# Substitutions in a minibinder against a bacterial globin

The target was a globin from the Terrabacteria group.

Target sequence: MSARQPDPADRIELVERPPSAQEAASVYAQVGGDPTFRRLVETFYARIERDPLLRPLFPPDLSEGKENQFLFLTQFFGGPPRYTAKRGHPRLRARHLAFPIGRREAETWLGHMLAAIDEVGIPEPARAQMRNYFAYTARFLQNREP

Starting binder sequence: MILDFLFYFKIYLEYGEDEEEIKKFLSKYSPEFQKKFYKFKKNAPKEIKKYYEFVKQFKPNLTYEDFLENTAPMIVDFFLDEFYEIFKQ

In silico complex, binder last:
Amino acid sequence: MSARQPDPADRIELVERPPSAQEAASVYAQVGGDPTFRRLVETFYARIERDPLLRPLFPPDLSEGKENQFLFLTQFFGGPPRYTAKRGHPRLRARHLAFPIGRREAETWLGHMLAAIDEVGIPEPARAQMRNYFAYTARFLQNREP
Amino acid sequence: MILDFLFYFKIYLEYGEDEEEIKKFLSKYSPEFQKKFYKFKKNAPKEIKKYYEFVKQFKPNLTYEDFLENTAPMIVDFFLDEFYEIFKQ
């Protein structure tokens, strides 16, 4: 049994919003969209700049990486599909591993991202969801059994 | 290497079960890399399905077909860039 707003003998106008629109709201929308993700990316990269382990793995100019991270994060969490619009479909890109990045570097990267999420002041439950995404995905991409 | 798992996933997403293309692509990599890729591939359908179910929590309308075609390649491309492509620019 659901409680509905009583009609209405007392009201001139009744507005009904579909709950599915609210329930479908993305993490992107919940946390404030582009400005929040800009702060997150800048906070993350400020931590990279101070890290003697990771800084050498990044190019001297960080602006392209910041933009790519911003576009990815906003798109993944439900914002506009600007990452795929910019980078195109990833199929047919040939790659060679040129750099030996190991478990230590990947775990340090994750630590900086989790810390940046905490520092930006993202409200729950979105903060926990974002942390869980990165922690699960980092584990999936690096901690799989042989 | 940790990044080898990212590459295994990328190769699998690109070629799927196309054994001829997989062999052709792998021929330029060491026998050890090839052995590790096939070890990954043995369990890949199950493990990738589990990851899809996790990602679907963030994208409730995401189908498995669209995940494999678009979302997973996007995720892999991003993390490859974060972890190794930075110096290849």

All structures and binding outcomes reported here were computed, not measured.

## Step 1: F79W

Binder Phe79, in helix 4, lay against target Trp109, Phe134, Thr137 and Leu141. When F79W was modeled, complex stability was essentially unaffected, and the starting design was retained. Tryptophan kept these neighbors and hydrogen-bonded to target Tyr133, without evident benefit.

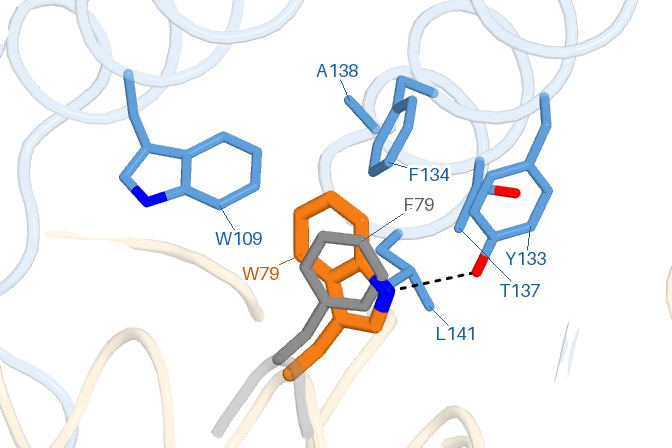
F79W near target Trp109 and Tyr133, with the old side chain gray, the new one orange and target residues blue. The close-ups each come from a single predicted structure, whose polar contacts are dashed; the text counts only contacts that most of the models share.

## Step 2: L13F

Binder Leu13, in helix 1, had no persistent target contact. With L13F, the binder was predicted to bind about equally well, so leucine stayed. Phenylalanine also remained off the interface, which probably explained the result.

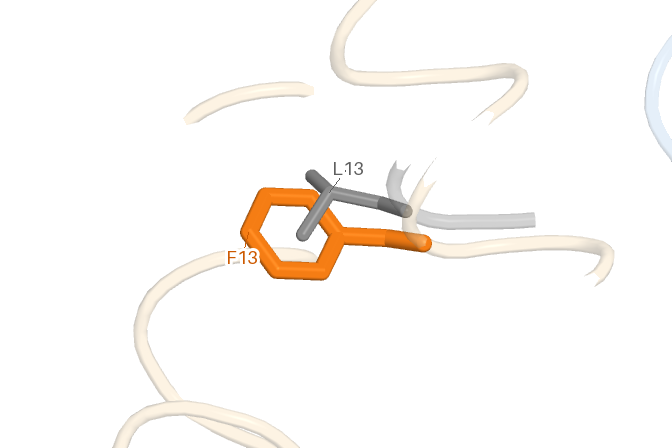
L13F, with no target residue near enough to show.

## Step 3: K10Y + F83W + F87M

Binder Lys10 (helix 1) touched target Arg95; Phe83 (helix 4) touched target Ile101, Ala106 and Trp109; and Phe87 (C-terminal loop) touched target Leu57, Phe58 and Phe99. The substitutions strengthened predicted binding and were carried forward.

Tyr10 hydrogen-bonded to the target backbone at Arg91 and Leu92, while Met87 lost target Phe58. The larger Trp83 reached target Ala138 and Gln142 and formed a backbone hydrogen bond with Ile101. Fuller packing may have helped, but this step isolated no substitution.

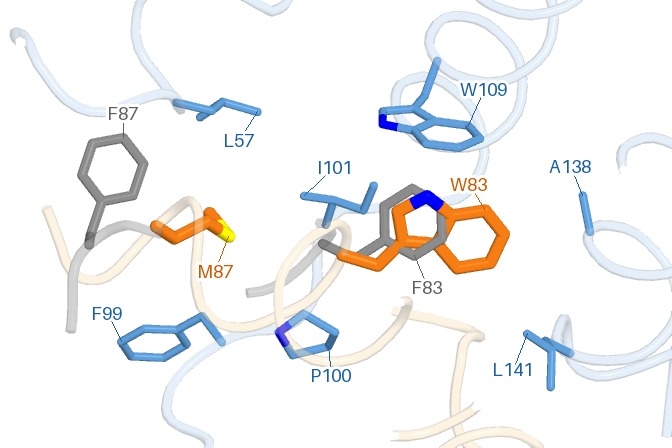
F83W and F87M among target Leu57, Phe99, Ile101 and Trp109.

## Step 4: E47R + F79W + E82Q + E85F

Binder Glu47 (helix 3) grazed target Phe140, Phe79 and Glu82 (helix 4) both met target Trp109, and Glu85 (strand) paired with target Arg95. When the set was modeled, the complex was stabilized, making this the best design so far.

Arg47, Trp79 and Gln82 hydrogen-bonded to target Asn143, Tyr133 and Gln69, respectively. Phe85 covered target Leu57, Phe58 and Ile101, a nonpolar patch suited to an aromatic ring. Since F79W alone had been neutral, the gain probably required at least one other substitution.

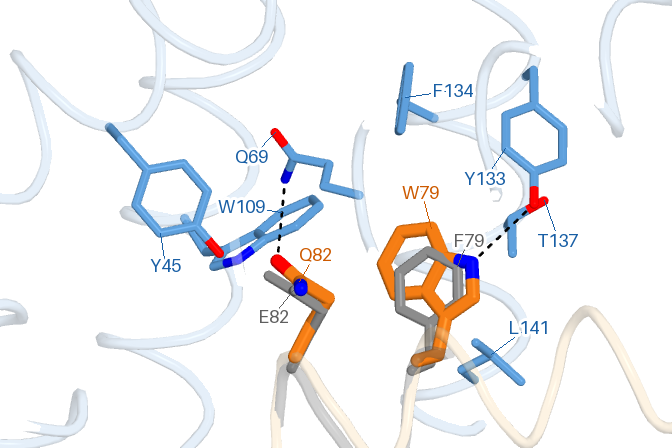
F79W and E82Q beside target Gln69, Trp109 and Tyr133.

## Step 5: F7Y + K59N + F85E + M87Y

Binder Phe7 (helix 1) touched target Ala94, Lys59 (loop) engaged target Phe76, and Phe85 covered the nonpolar patch; Met87 now lacked a stable partner. With these substitutions, the binder was predicted to bind worse, and they were dropped.

Tyr7 and Tyr87 gained hydrogen bonds to the target backbone, but Asn59 disengaged and Glu85 only skimmed the patch. Placing a charge beside nonpolar residues may have contributed.

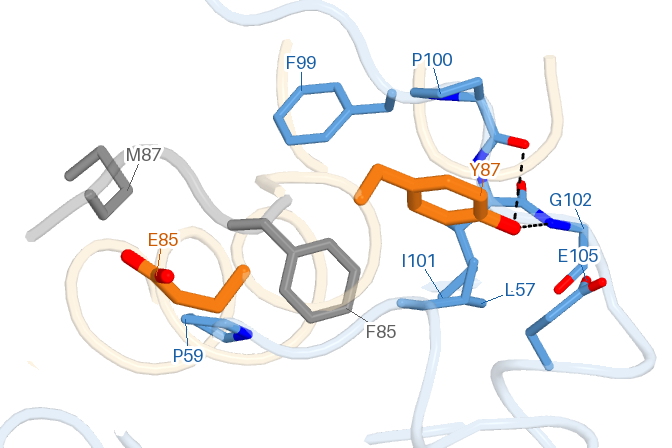
F85E and M87Y near target Leu57, Pro100 and Ile101.

## Step 6: R47K

Binder Arg47 hydrogen-bonded to target Asn143. R47K left predicted binding essentially unchanged and was not adopted. Lysine preserved the bond, suggesting that either long, positive donor could serve.

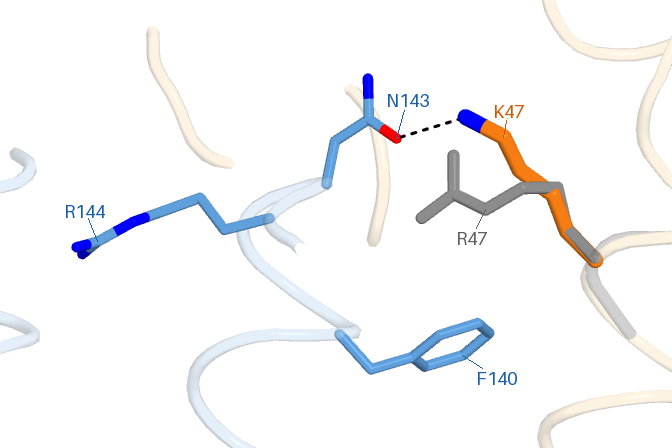
R47K beside target Phe140, Asn143 and Arg144.

## Step 7: Y51S + I75V + D77E + K88Y

Binder Tyr51 (helix 3) contacted target Tyr136, Thr137 and Phe140. In helix 4, Ile75 met target Phe72 and Phe76, and Asp77 bonded to target Tyr83 and Arg87; Lys88, near the binder's end, was free. When the set was modeled, the complex was strongly destabilized, and the set was discarded.

Ser51 retained only target Phe140, and Glu77 kept ionic pairing but lost the hydrogen bond to target Tyr83. Val75 kept its neighbors, and Tyr88 reached target Pro59. The losses at positions 51 and 77 were plausible causes.

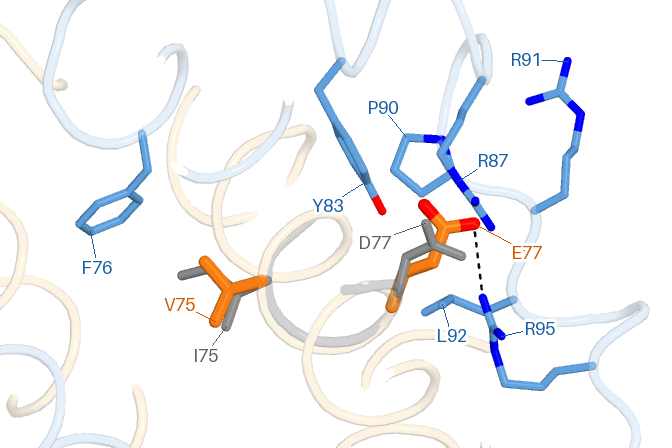
D77E and I75V near target Phe76, Tyr83, Arg87 and Arg95.

## Step 8: Y51K

Binder Tyr51 rested against target Tyr136 and Phe140 and hydrogen-bonded to Thr137. With Y51K, weaker binding was predicted, so tyrosine stayed. Lysine kept the hydrogen bond but no longer packed against target Thr137, suggesting that the ring's shape mattered beyond its hydroxyl.

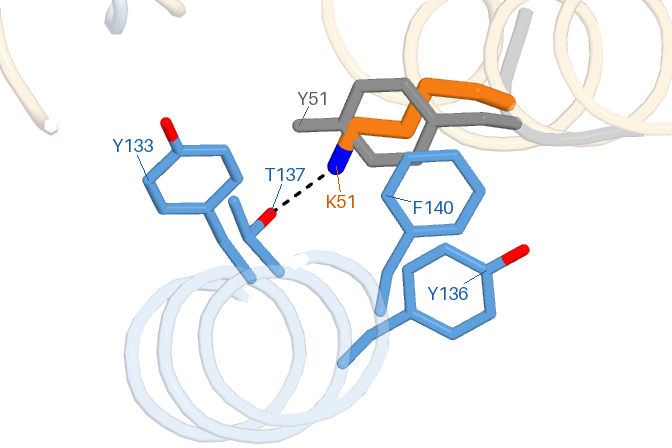
Y51K among target Tyr136, Thr137 and Phe140.

## Step 9: W83F

Binder Trp83 sat among target Ile101, Ala106, Trp109, Ala138 and Gln142. W83F weakened predicted binding and was rejected. Phenylalanine touched only target Ile101 and Trp109 and lost the backbone hydrogen bond. The larger indole apparently filled this site better, supporting its role in step 3.

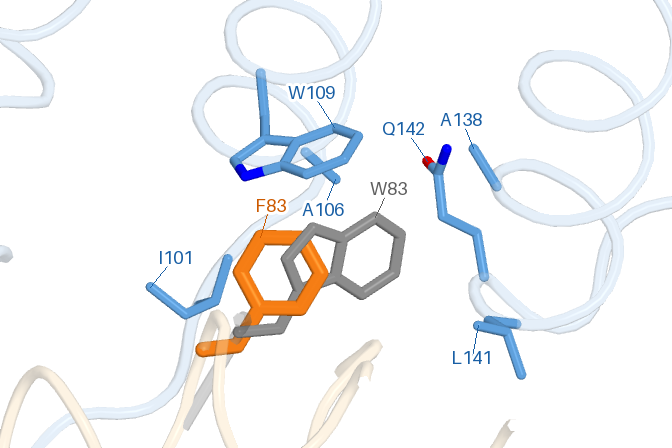
W83F among target Ile101, Trp109, Ala138 and Gln142.

## Step 10: W79F + W83F + F85L

Binder Trp79 and Trp83 both adjoined target Trp109, while Phe85 covered target Leu57, Phe58 and Ile101. When the substitutions were modeled, the complex was destabilized, and none was kept. Each smaller side chain lost packing. Because W83F alone had been unfavorable, the cost of the others remained uncertain.

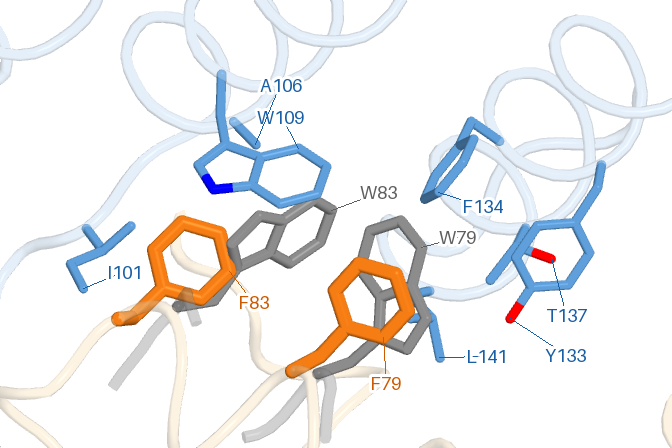
W79F and W83F near target Ile101, Trp109 and Tyr133.

## Step 11: V55R + F78W + D81G + M87L

Binder Val55 (helix 3) touched target Phe76. In helix 4, Phe78 met target Gln69, Phe72 and Tyr83, and Asp81 brushed target Asn68 and Arg87; binder Met87 was unengaged. The substituted binder was predicted to bind worse and was set aside.

Arg55, Trp78 and Leu87 all gained contacts, but Trp78 lost the hydrogen bond to target Tyr83, and binder Phe58 and Lys59 left target Phe76. Crowding by arginine or loosening of the helix by glycine could have been responsible.

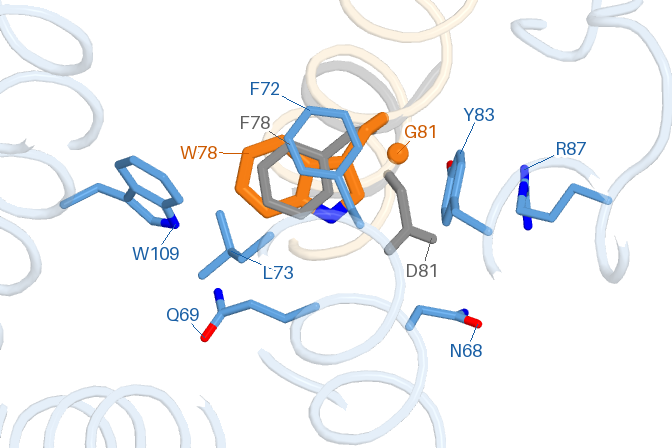
F78W and D81G near target Gln69, Phe72, Tyr83 and Arg87.

## Step 12: Y10K

Binder Tyr10 lay against target Leu92 and hydrogen-bonded to its backbone. Y10K left predicted binding about the same, and tyrosine was retained. Lysine reproduced these interactions, so the ring appeared dispensable.

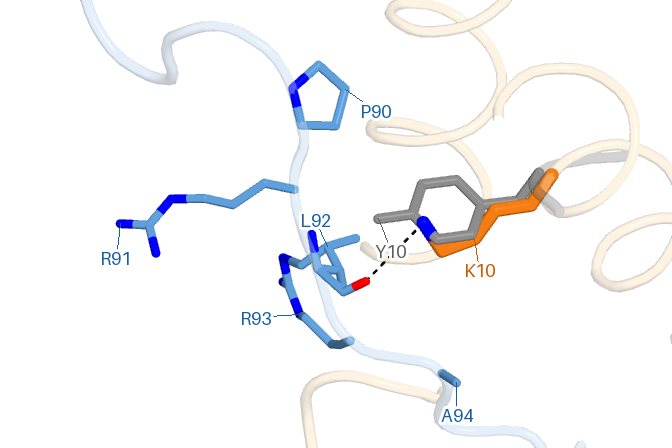
Y10K beside target Arg91 and Leu92.

## Step 13: F54V

Binder Phe54, in helix 3, contacted target Asn132, Tyr133 and Tyr136. When F54V was modeled, the complex was destabilized, so phenylalanine stayed. Valine reached only target Tyr136, and binder Tyr10, Trp79 and Trp83 lost hydrogen bonds. Valine was probably too short to span this aromatic surface.

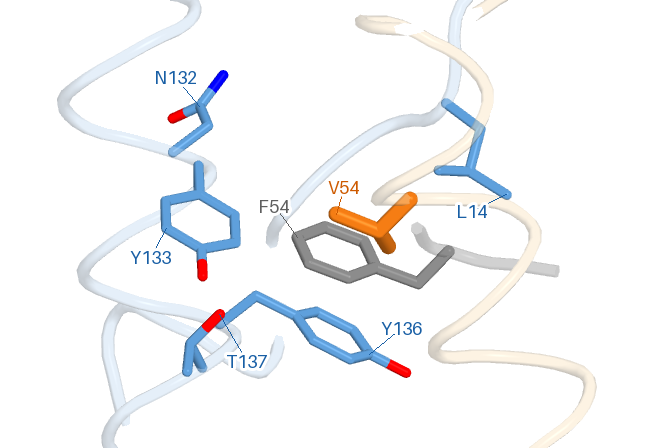
F54V near target Asn132, Tyr133 and Tyr136.

## Step 14: M1L

The binder's N-terminal Met1 touched target Pro100. With M1L, similar binding was predicted, and the substitution was not kept. Leucine made no lasting contact, implying that this terminal interaction contributed little.

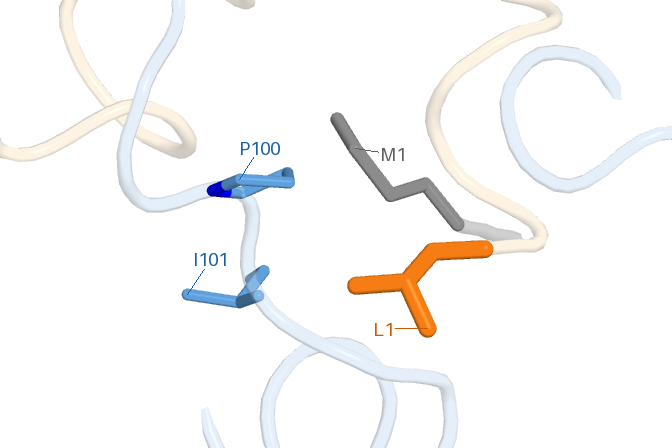
M1L beside target Pro100 and Ile101.

## Step 15: F40I

Binder Phe40, in helix 3, had no consistent target partner. F40I strengthened predicted binding and gave the best design so far. Isoleucine merely grazed target Asn143, too little to explain the gain. However, binder Arg47 newly packed against target Phe140 and hydrogen-bonded to the backbone of Phe140 and Arg144, suggesting an indirect effect on how the helix was seated.

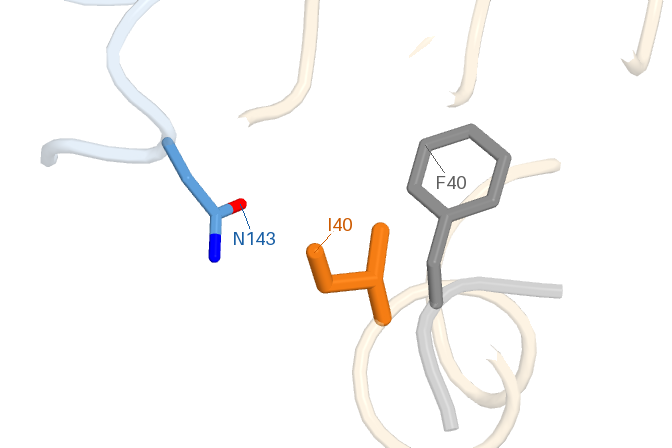
F40I near target Asn143.

## Step 16: Y10H + E14D + N61Q

In binder helix 1, Tyr10 engaged target Arg91, Leu92 and Arg95, and Glu14 brushed target Leu92; the binder loop's Asn61 hydrogen-bonded to target Gln22. When the set was modeled, stability was largely unaffected, and it was not adopted.

His10 met target Ala94 and Leu97, Asp14 replaced binder Asp77 in pairing with target Arg95, and Gln61 disengaged. Gains and losses may have balanced.

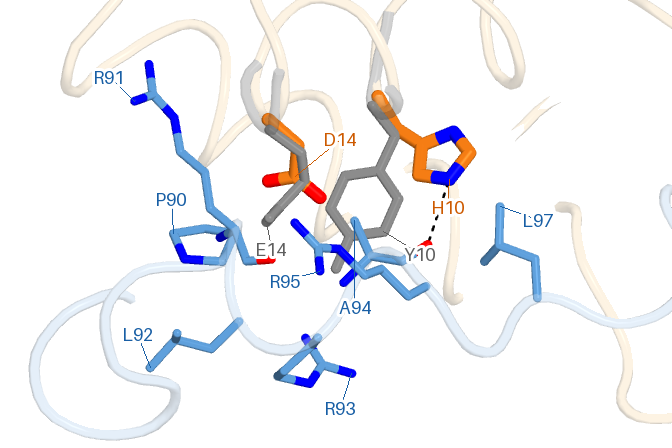
Y10H and E14D near target Arg91, Ala94, Arg95 and Leu97.

## Step 17: Y15L

Binder Tyr15, in helix 1, made no sustained target contact. With Y15L, the binder was expected to bind about equally well, so tyrosine remained. Leucine likewise found no partner, consistent with a peripheral position.

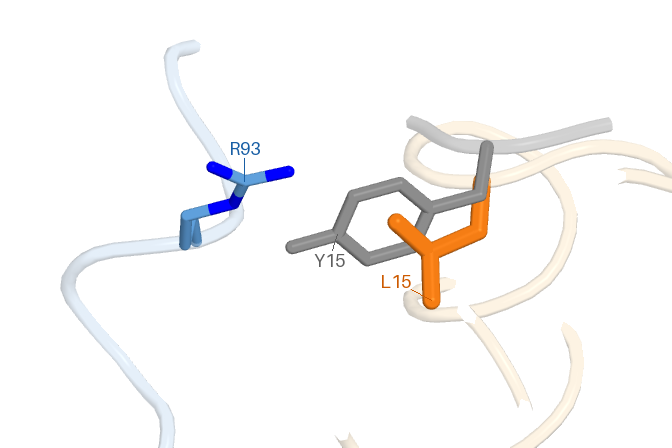
Y15L near target Arg93.

## The resulting design

The best design overall came from step 15 and carried K10Y + F40I + E47R + F79W + E82Q + F83W + E85F + F87M. It was predicted to bind far better than the starting design, through a confidently modeled interface.

Final binder sequence: MILDFLFYFYIYLEYGEDEEEIKKFLSKYSPEFQKKFYKIKKNAPKRIKKYYEFVKQFKPNLTYEDFLENTAPMIVDFWLDQWYFIMKQ

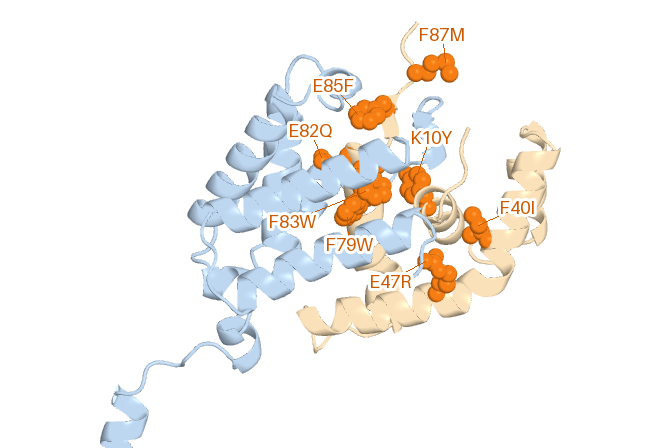
The final complex, with the target pale blue, the binder pale orange and substituted side chains as orange spheres.

## What the target favors

The predictions favored large aromatic side chains on binder helices 3 and 4. Single substitutions gave the clearest support for Trp83, beside target Ile101 and Trp109, and for Tyr51 and Phe54, along the target helix bearing Tyr136. Isoleucine was preferred to phenylalanine at binder position 40, probably indirectly.

Grouped substitutions gave weaker support for binder Phe85 on the nonpolar patch, Gln82 as a hydrogen-bonding partner, and Asp77 facing target Tyr83 and Arg87. Binder position 79 accepted phenylalanine or tryptophan, position 47 arginine or lysine, and position 10 tyrosine or lysine.

The models argued against shrinking the aromatics at binder positions 54 and 83, removing the ring at 51 and, less certainly, placing an acid at 85. Extra hydrogen bonds elsewhere did not rescue predicted binding in the designs that gave up this packing.